Scientist: The target is the calcium-mediated lectin domain-containing protein from an unclassified Photorhabdus.

Target sequence: MIKYKIINHHLISSVDPNVLGSDINIKCRGACGINNTGKHCFQLPQSIRFGLTAYVNSDVHQQTINVYIDDRLVDTLTGKGISHITDVKTYTSGTGKVCIEIIGEGKPCKLRYAYNTLETKPGSAIIGANNGSNDNYDDSVVVLNWPLS

Starting minibinder: MSKPNLSKEELKDELRQIRIGIREEMEIFKEQYDNLDKEDQKVMKRLLKIMEKIADQLLEMAEAI

The two are predicted to dock like this:
């Protein structure tokens, strides 16, 4: 456990959530949550290379992962099966709006996400998808990481 | 965007870079873990286990090239 993290967590719990930048070294305030629409958007730095790793964990429901950069569909990834990577991709972030939509058997998935927006650290985001089969949010998982060299 | 035409060594290096980034990301999310309520902790614990599997598979992929 990192001592710095514990101190910063305590301070953040007492800070107005609208005070941007007062907590830039501690954690990603408001960056974790649920998205029941099946499409979640992250703001990455503009003009950077980022990695996307797609993982599937359902042998019942095919997972479809749509990748949008600047509101344009740039890729559609599909996969089915247990516990394996289906795709490893690299993209440039354009203006930084990167959205991931996950569809299982034609239906939008419920998503849980987390990401780090601190400019002084490598960027990271994860989405877990729930196709309605259980509450593990692991029917597919998408990981974003930036910057790549 | 499709994959670029990378040499074998460039592709190996790209996979290794992505794996390193994922392991750093795991540490960031572990730092956030105690801030989550119990239901979110359960999901994050599962996602962290999956990130470990992803990192292992990326290494296997890079070694197989």
């Amino acid at each position: 456990m990192i001592k710095y993290k514990i101190i910063n967590h305590h301070l953040i719990s007492s800070v107005d959530p609208n005070v941007l930048g007062s907590d830039i070294n501690i954690k990603c305030r408001g960056a974790c949550g649920i998205n029941n629409t099946g499409k979640h958007c992250f703001q990455l730095p503009q003009s950077i290379r980022f990695g996307l790793t797609a993982y599937v964990n359902s042998d019942v429901h095919q997972q479809t992962i749509n990748v949008y950069i600047d509101d344009r569909l740039v890729d559609t990834l599909t996969g089915k099966g247990i516990s394996h990577i289906t795709d490893v991709k690299t993209y440039t972030s354009g203006t930084g709006k990167v959205c991931i939509e996950i569809i299982g058997e034609g239906k939008p998935c419920k998503l849980r996400y987390a990401y780090n927006t601190l400019e002084t650290k490598p960027g990271s985001a994860i989405i877990g998808a729930n196709n309605g089969s259980n509450d593990n949010y692991d029917d597919s998982v998408v990981v974003l990481n930036w910057p790549l060299s | 965007m499709s994959k670029p035409n990378l040499s074998k060594e460039e592709l190996k290096d790209e996979l290794r870079q992505i794996r390193i980034g994922i392991r750093e990301e795991m540490e960031i999310f572990k730092e956030q873990y105690d801030n989550l309520d119990k239901e979110d902790q359960k999901v994050m614990k599962r996602l962290l286990k999956i990130m470990e599997k992803i990192a292992d598979q990326l290494l296997e992929m890079a070694e197989a090239i």

Colleague: All structures and outcomes here come from computation, with nothing measured.

Scientist: What does I54F do in the first trial?

Colleague: It is predicted to impair binding severely. Ile54, on the binder's second helix, rests against the target's Thr53, Tyr55 and Ile85. With phenylalanine there, no reliable bound structure emerges, perhaps because the rigid ring cannot fit against these strands. The starting design remains the parent sequence.

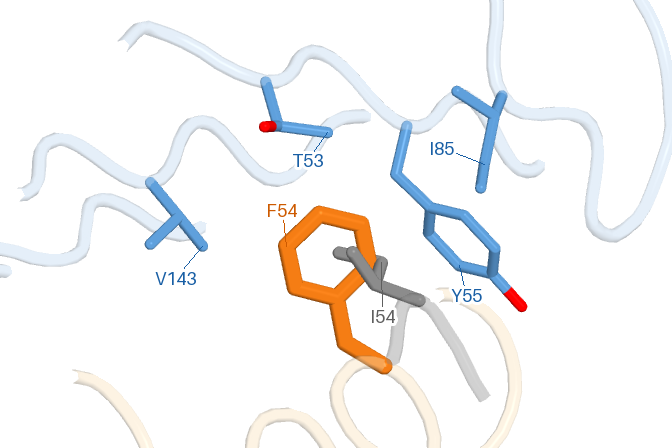
I54F with target Thr53, Tyr55, Ile85 and Val143, with the old side chain gray, the new one orange and target residues blue. Each close-up shows one of several predicted models, with close polar atoms joined by dashes; some don't hold up in repeat predictions, and the text doesn't count them.

Scientist: What about N35Q+E39M?

Colleague: The pair is predicted to be neutral and is not kept. Before and after, binder position 35 only grazes target Lys27 and position 39 grazes target Arg112, so little seems to depend on them.

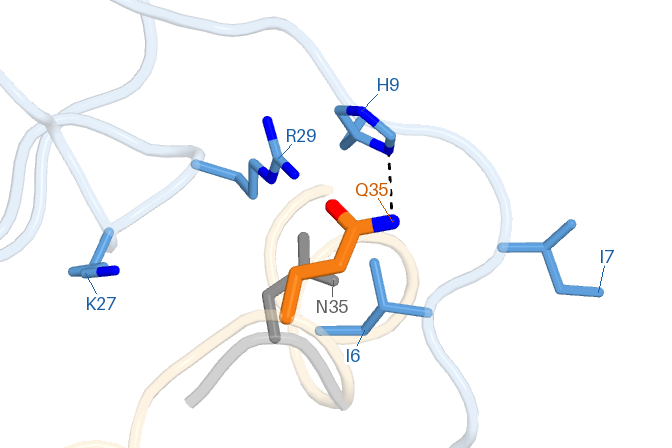
N35Q with target Ile7, Lys27 and Arg29.

Scientist: And E24Y+E25L+I54M?

Colleague: These are expected to help, and the design becomes the parent sequence. The binder shifts, and its Met54 keeps isoleucine's contacts while reaching target Val143. A flexible chain may fit where a ring could not. On the first helix, Leu25 replaces a charge with a nonpolar group against target Ser124 and Ile126, while Tyr24 only brushes Pro122 and Ser124. No single swap can take the credit.

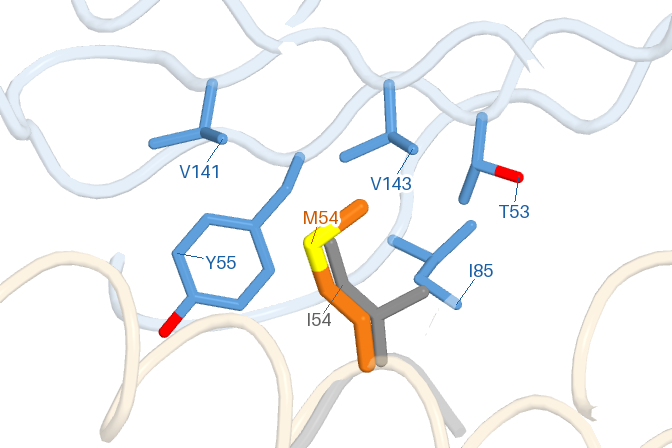
I54M with target Thr53, Tyr55, Ile85, Val141 and Val143.

Scientist: How does E14R+K53V+Q57A fare?

Colleague: It is predicted to be strongly deleterious, so it is dropped. Binder Glu14's salt bridge to target Arg49 gives way to two positive charges side by side. Binder Val53 loses lysine's hydrogen bond to target Ser83, and Ala57 loses glutamine's bonds to the backbone of Ser83 and Ile85. The binder moves, and any of these changes could contribute.

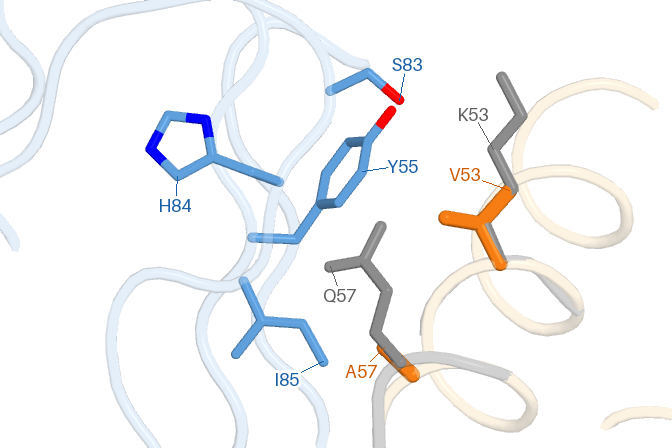
Q57A and K53V with target Tyr55, Ser83, His84 and Ile85.

Scientist: What happens with D13T+Q57L?

Colleague: This is expected to hurt badly, and the parent sequence stands. Binder position 13 has no lasting contact either way, which points to position 57. Leucine still touches target Ile85 but lacks the amide that bonded to the target's backbone, and that probably matters. As the binder shifts, its Met54 also leaves Ile85.

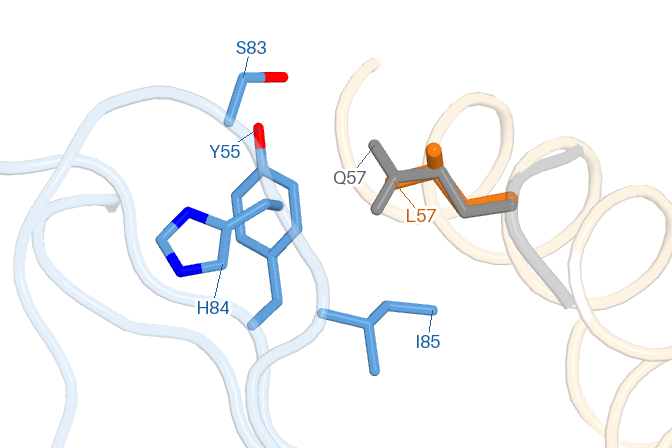
Q57L with target Tyr55, Ser83, His84 and Ile85.

Scientist: Take I18H+D40A+M61W next.

Colleague: The set is predicted to impair binding and is left behind. Binder His18 gives up isoleucine's contact with target Leu148, though it touches Val88 and bonds to the Lys89 backbone. Binder Ala40 cannot keep the salt bridge to target Arg112, and Trp61 loses methionine's contact with Val88. New hydrogen bonds elsewhere apparently do not make up for these losses.

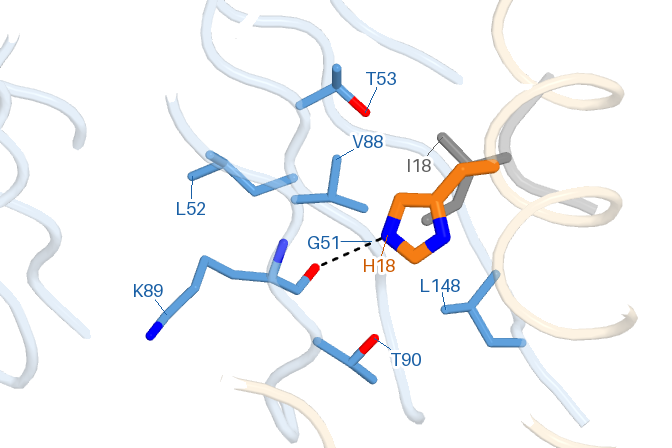
I18H with target Gly51, Val88, Lys89 and Leu148.

Scientist: What does N35K do alone?

Colleague: No real change is predicted, so it is not adopted. Asn35, on the binder's first helix, lies against target Lys27, while lysine finds no consistent partner. That contact seems dispensable.

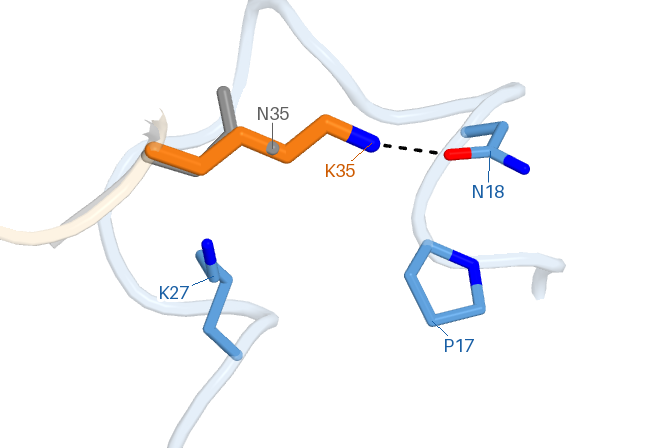
N35K with target Pro17, Asn18 and Lys27.

Scientist: And D13L+L36I+L47E?

Colleague: Predicted binding is greatly impaired, and the swaps are discarded. Binder position 13 stays clear of the target, and Ile36, in the loop between helices, picks up target Ile26. The likeliest cause is binder Glu47, which abandons leucine's contact with target Ile126 and scarcely reaches Arg112 as the binder shifts. A charge is poorly suited to that nonpolar patch.

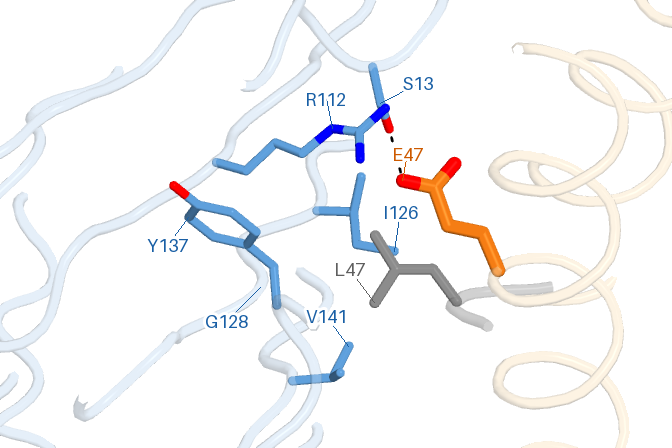
L47E with target Arg112, Ile126, Tyr137 and Val141.

Scientist: How about L36Y+L47Y+M51Q?

Colleague: The prediction is neutral, leaving the parent sequence in place. Binder Tyr47 keeps target Ile126, adds Tyr137, and bonds to the backbone of Gly128 and Tyr137. Binder Gln51 also keeps Ile126, and Tyr36 bonds to the target backbone at Cys28 and Arg29. Lost contacts with target Asp138 and His84 may offset these additions.

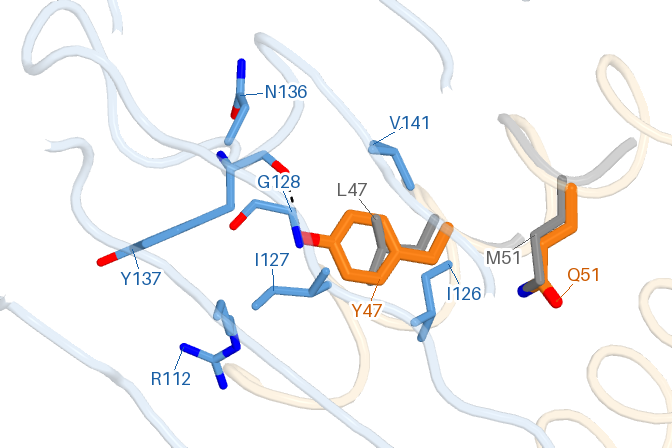
L47Y and M51Q with target Ile126, Gly128 and Tyr137.

Scientist: What does M1V change?

Colleague: It is predicted to be neutral and is not retained. Neither residue at the binder's amino terminus holds a contact with the target in these models.

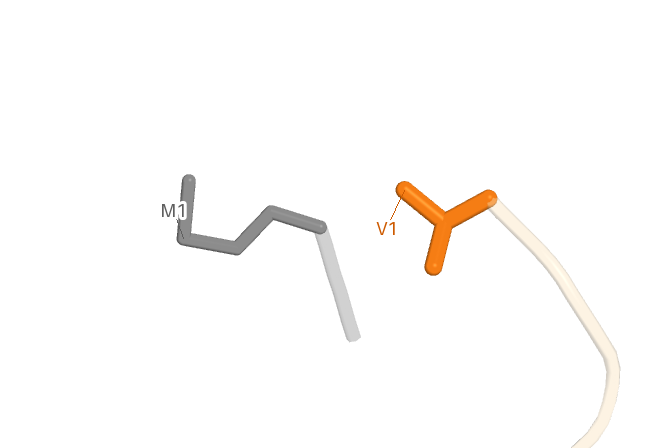
M1V, with the old binder laid onto the new pose and no target residue near enough to draw.

Scientist: What comes of Q32E+L36Y+L47V?

Colleague: They are expected to hurt, so none carries forward. Binder Glu32 loses glutamine's contact with target Lys27, and Tyr36 finds no partner this time. The shorter Val47 hardly reaches target Ile126, which may loosen that patch. The binder also shifts, so the cause stays uncertain.

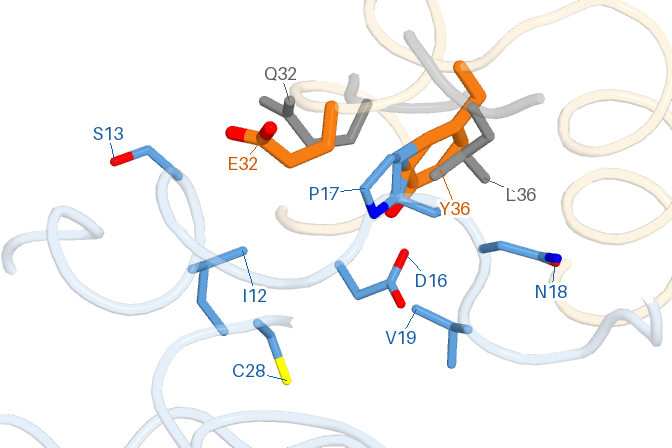
L36Y and Q32E with target Ile12, Pro17 and Cys28.

Scientist: And E14K+V43G+L47F?

Colleague: This is predicted to be severely deleterious and is set aside. In the parent sequence, Glu14 pairs with target Arg49, Val43 lies against Arg112 and Tyr137, and Leu47 covers Ile126. The variant cannot be placed with confidence. Glycine removes a side chain and tends to destabilize helices, but the three effects cannot be separated here.

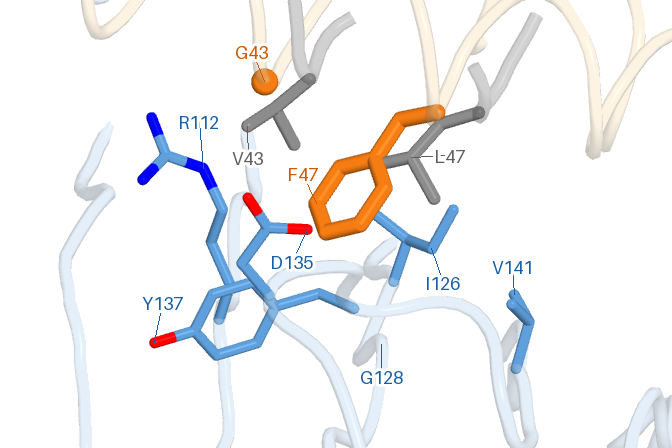
L47F and V43G with target Arg112, Ile126 and Tyr137.

Scientist: What about Q32H+M51S?

Colleague: They are expected neither to help nor to hurt, and the parent sequence stays. In a shifted pose, binder position 32 trades target Lys27 for Leu20 and Ile24, while Ser51 nearly loses methionine's contact with Ile126. Position 51 looks fairly tolerant, unless the new contacts mask a cost.

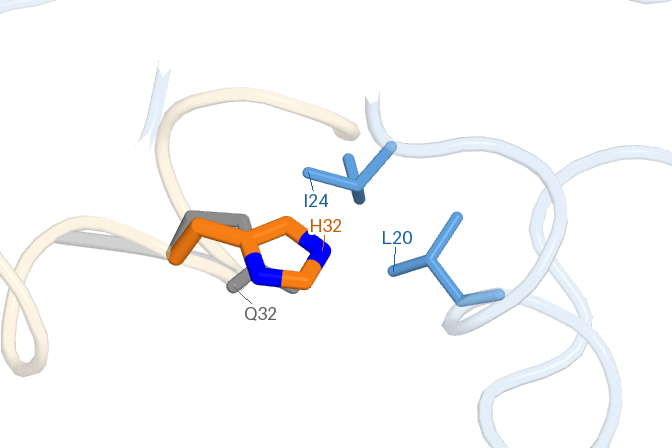
Q32H with target Leu20 and Ile24, the old binder laid onto the new pose.

Scientist: What does E14H do?

Colleague: It is predicted to be neutral and is not kept. The salt bridge to target Arg49 becomes a hydrogen bond, and histidine also touches Thr90 and Leu148 and bonds to the Ser149 backbone. These may compensate for the lost charge pair.

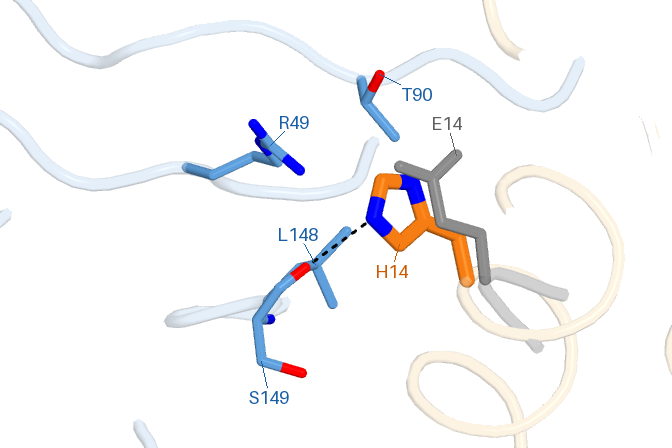
E14H with target Arg49, Thr90, Leu148 and Ser149.

Scientist: And E14K by itself?

Colleague: Predicted binding is about unchanged, so Glu14 remains. Lysine leaves target Arg49 for Leu148 and the Ser149 backbone. The salt bridge thus looks replaceable, and the outcome of E14K+V43G+L47F probably owes more to the other two swaps.

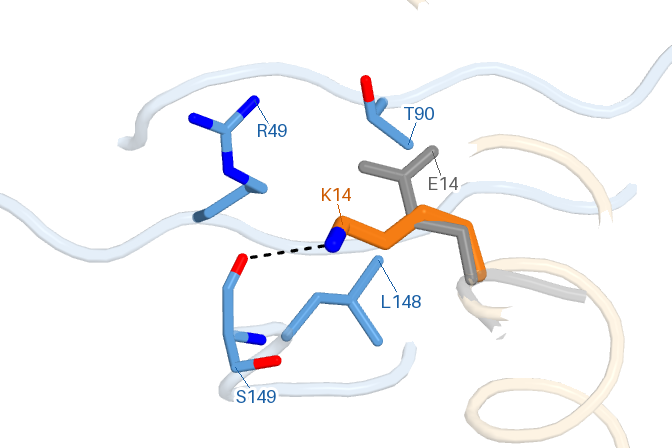
E14K with target Arg49, Thr90, Leu148 and Ser149.

Scientist: How does I50L fare?

Colleague: It is expected to hurt greatly and is dropped. Ile50, on the binder's second helix, fits against target Tyr55, Asp138 and Val141. Leucine loses Val141, the binder shifts, and its Met54 comes off target Ile85. The two side chains are equal in size but branch differently, so shape appears to be decisive.

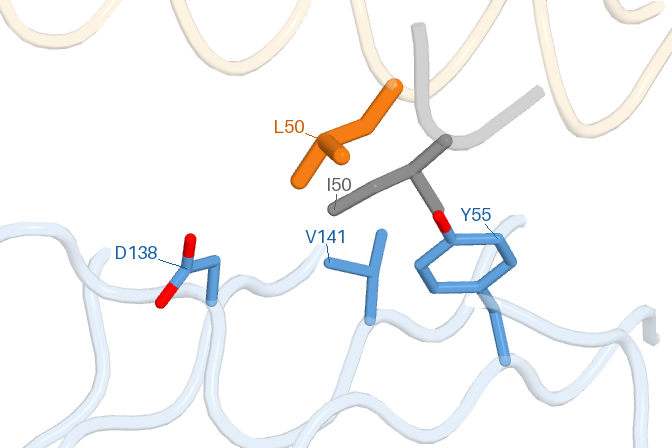
I50L with target Tyr55, Asp138 and Val141.

Scientist: What happens with K3N+K53Y?

Colleague: The pair is predicted to be beneficial and gives the new parent sequence. Binder position 3 has no stable contact either way in this comparison. At binder position 53, lysine's hydrogen bond to target Ser83 gives way to a ring lying against Tyr55, His84 and Ile85. That broader contact is the likelier source, though it is not isolated. The pose adjusts, with binder Arg46 bonding to Tyr55 and Leu47 reaching Val141, while Gln57 releases Ser83.

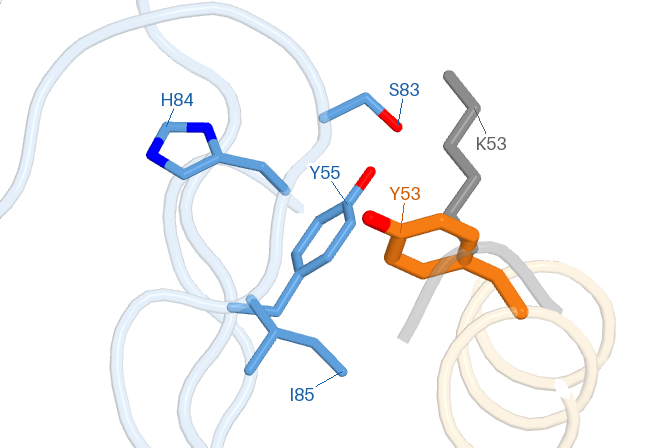
K53Y with target Tyr55, Ser83, His84 and Ile85.

Scientist: And L25A?

Colleague: It is predicted to improve binding, and it joins the parent sequence. Binder Leu25 lies against target Ser124 and Ile126, whereas alanine just skims Ser124. Yet binder Tyr24 now meets target Pro122, Phe29 meets Tyr115 and Met51 meets Val143, although Tyr24 loses a hydrogen bond to Asn116. The smaller side chain may let the helices settle closer.

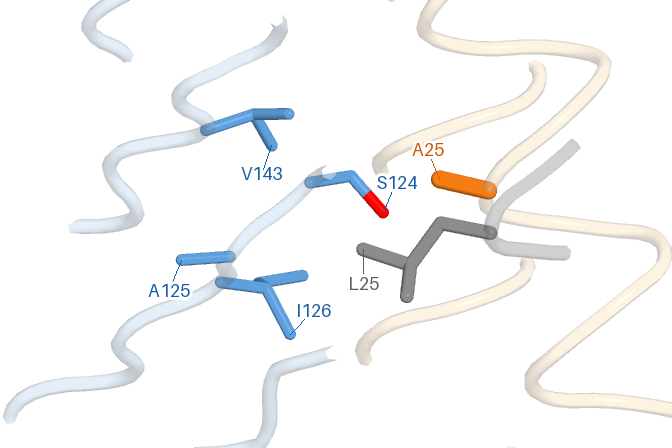
L25A with target Ser124, Ala125, Ile126 and Val143.

Scientist: What about F29L+N35K?

Colleague: A large impairment is predicted, so neither is kept. Binder Phe29 spreads across target Ala114, Tyr115 and Ile126, while leucine makes only glancing contact with Ala114 and Ile126. Binder Lys35 merely brushes target Lys27. Since N35K alone is neutral in an earlier parent sequence, losing the ring is the probable cause.

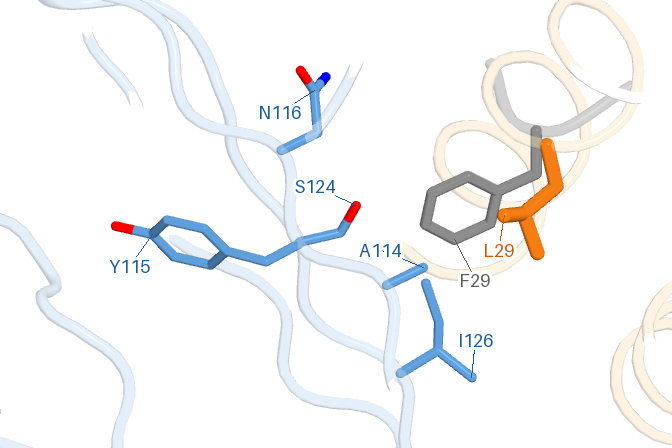
F29L with target Ala114, Tyr115 and Ile126.

Scientist: Which design comes out best overall?

Colleague: The one from the L25A trial, which differs from the start by K3N+E24Y+E25A+K53Y+I54M. It is predicted to bind far better than the start, with a confidently modelled interface.

Final sequence: MSNPNLSKEELKDELRQIRIGIRYAMEIFKEQYDNLDKEDQKVMKRLLKIMEYMADQLLEMAEAI

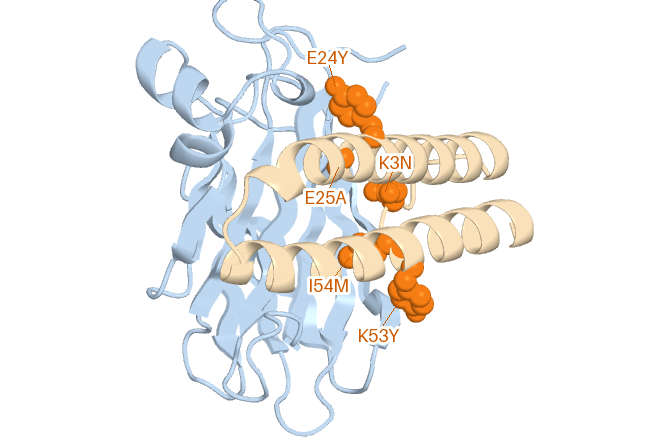
The whole final complex, with the target pale blue, the binder pale orange and side chains that differ from the start as orange spheres.

Scientist: So what does this target want from a binder?

Colleague: The predictions favor two helices laying well-fitted, largely nonpolar side chains across its strands. On the binder's second helix, that means isoleucine at 50 against target Tyr55 and Val141, flexible methionine at 54 reaching Val143, and tyrosine at 53 over Tyr55, His84 and Ile85. Binder position 47 appears to need an uncharged side chain that stays on target Ile126, as leucine and tyrosine do. On the first helix, they favor an aromatic ring at 29 and a small residue at 25.

They also support keeping binder Gln57 beside target Ile85, and Val43 and Asp40 beside Arg112, though those are changed only in combinations. Binder positions 14 and 35 allow more freedom. The swaps to avoid most are phenylalanine at 54 and leucine at 50, and probably also glutamate at 47, glycine at 43, leucine at 29, and alanine or leucine at 57.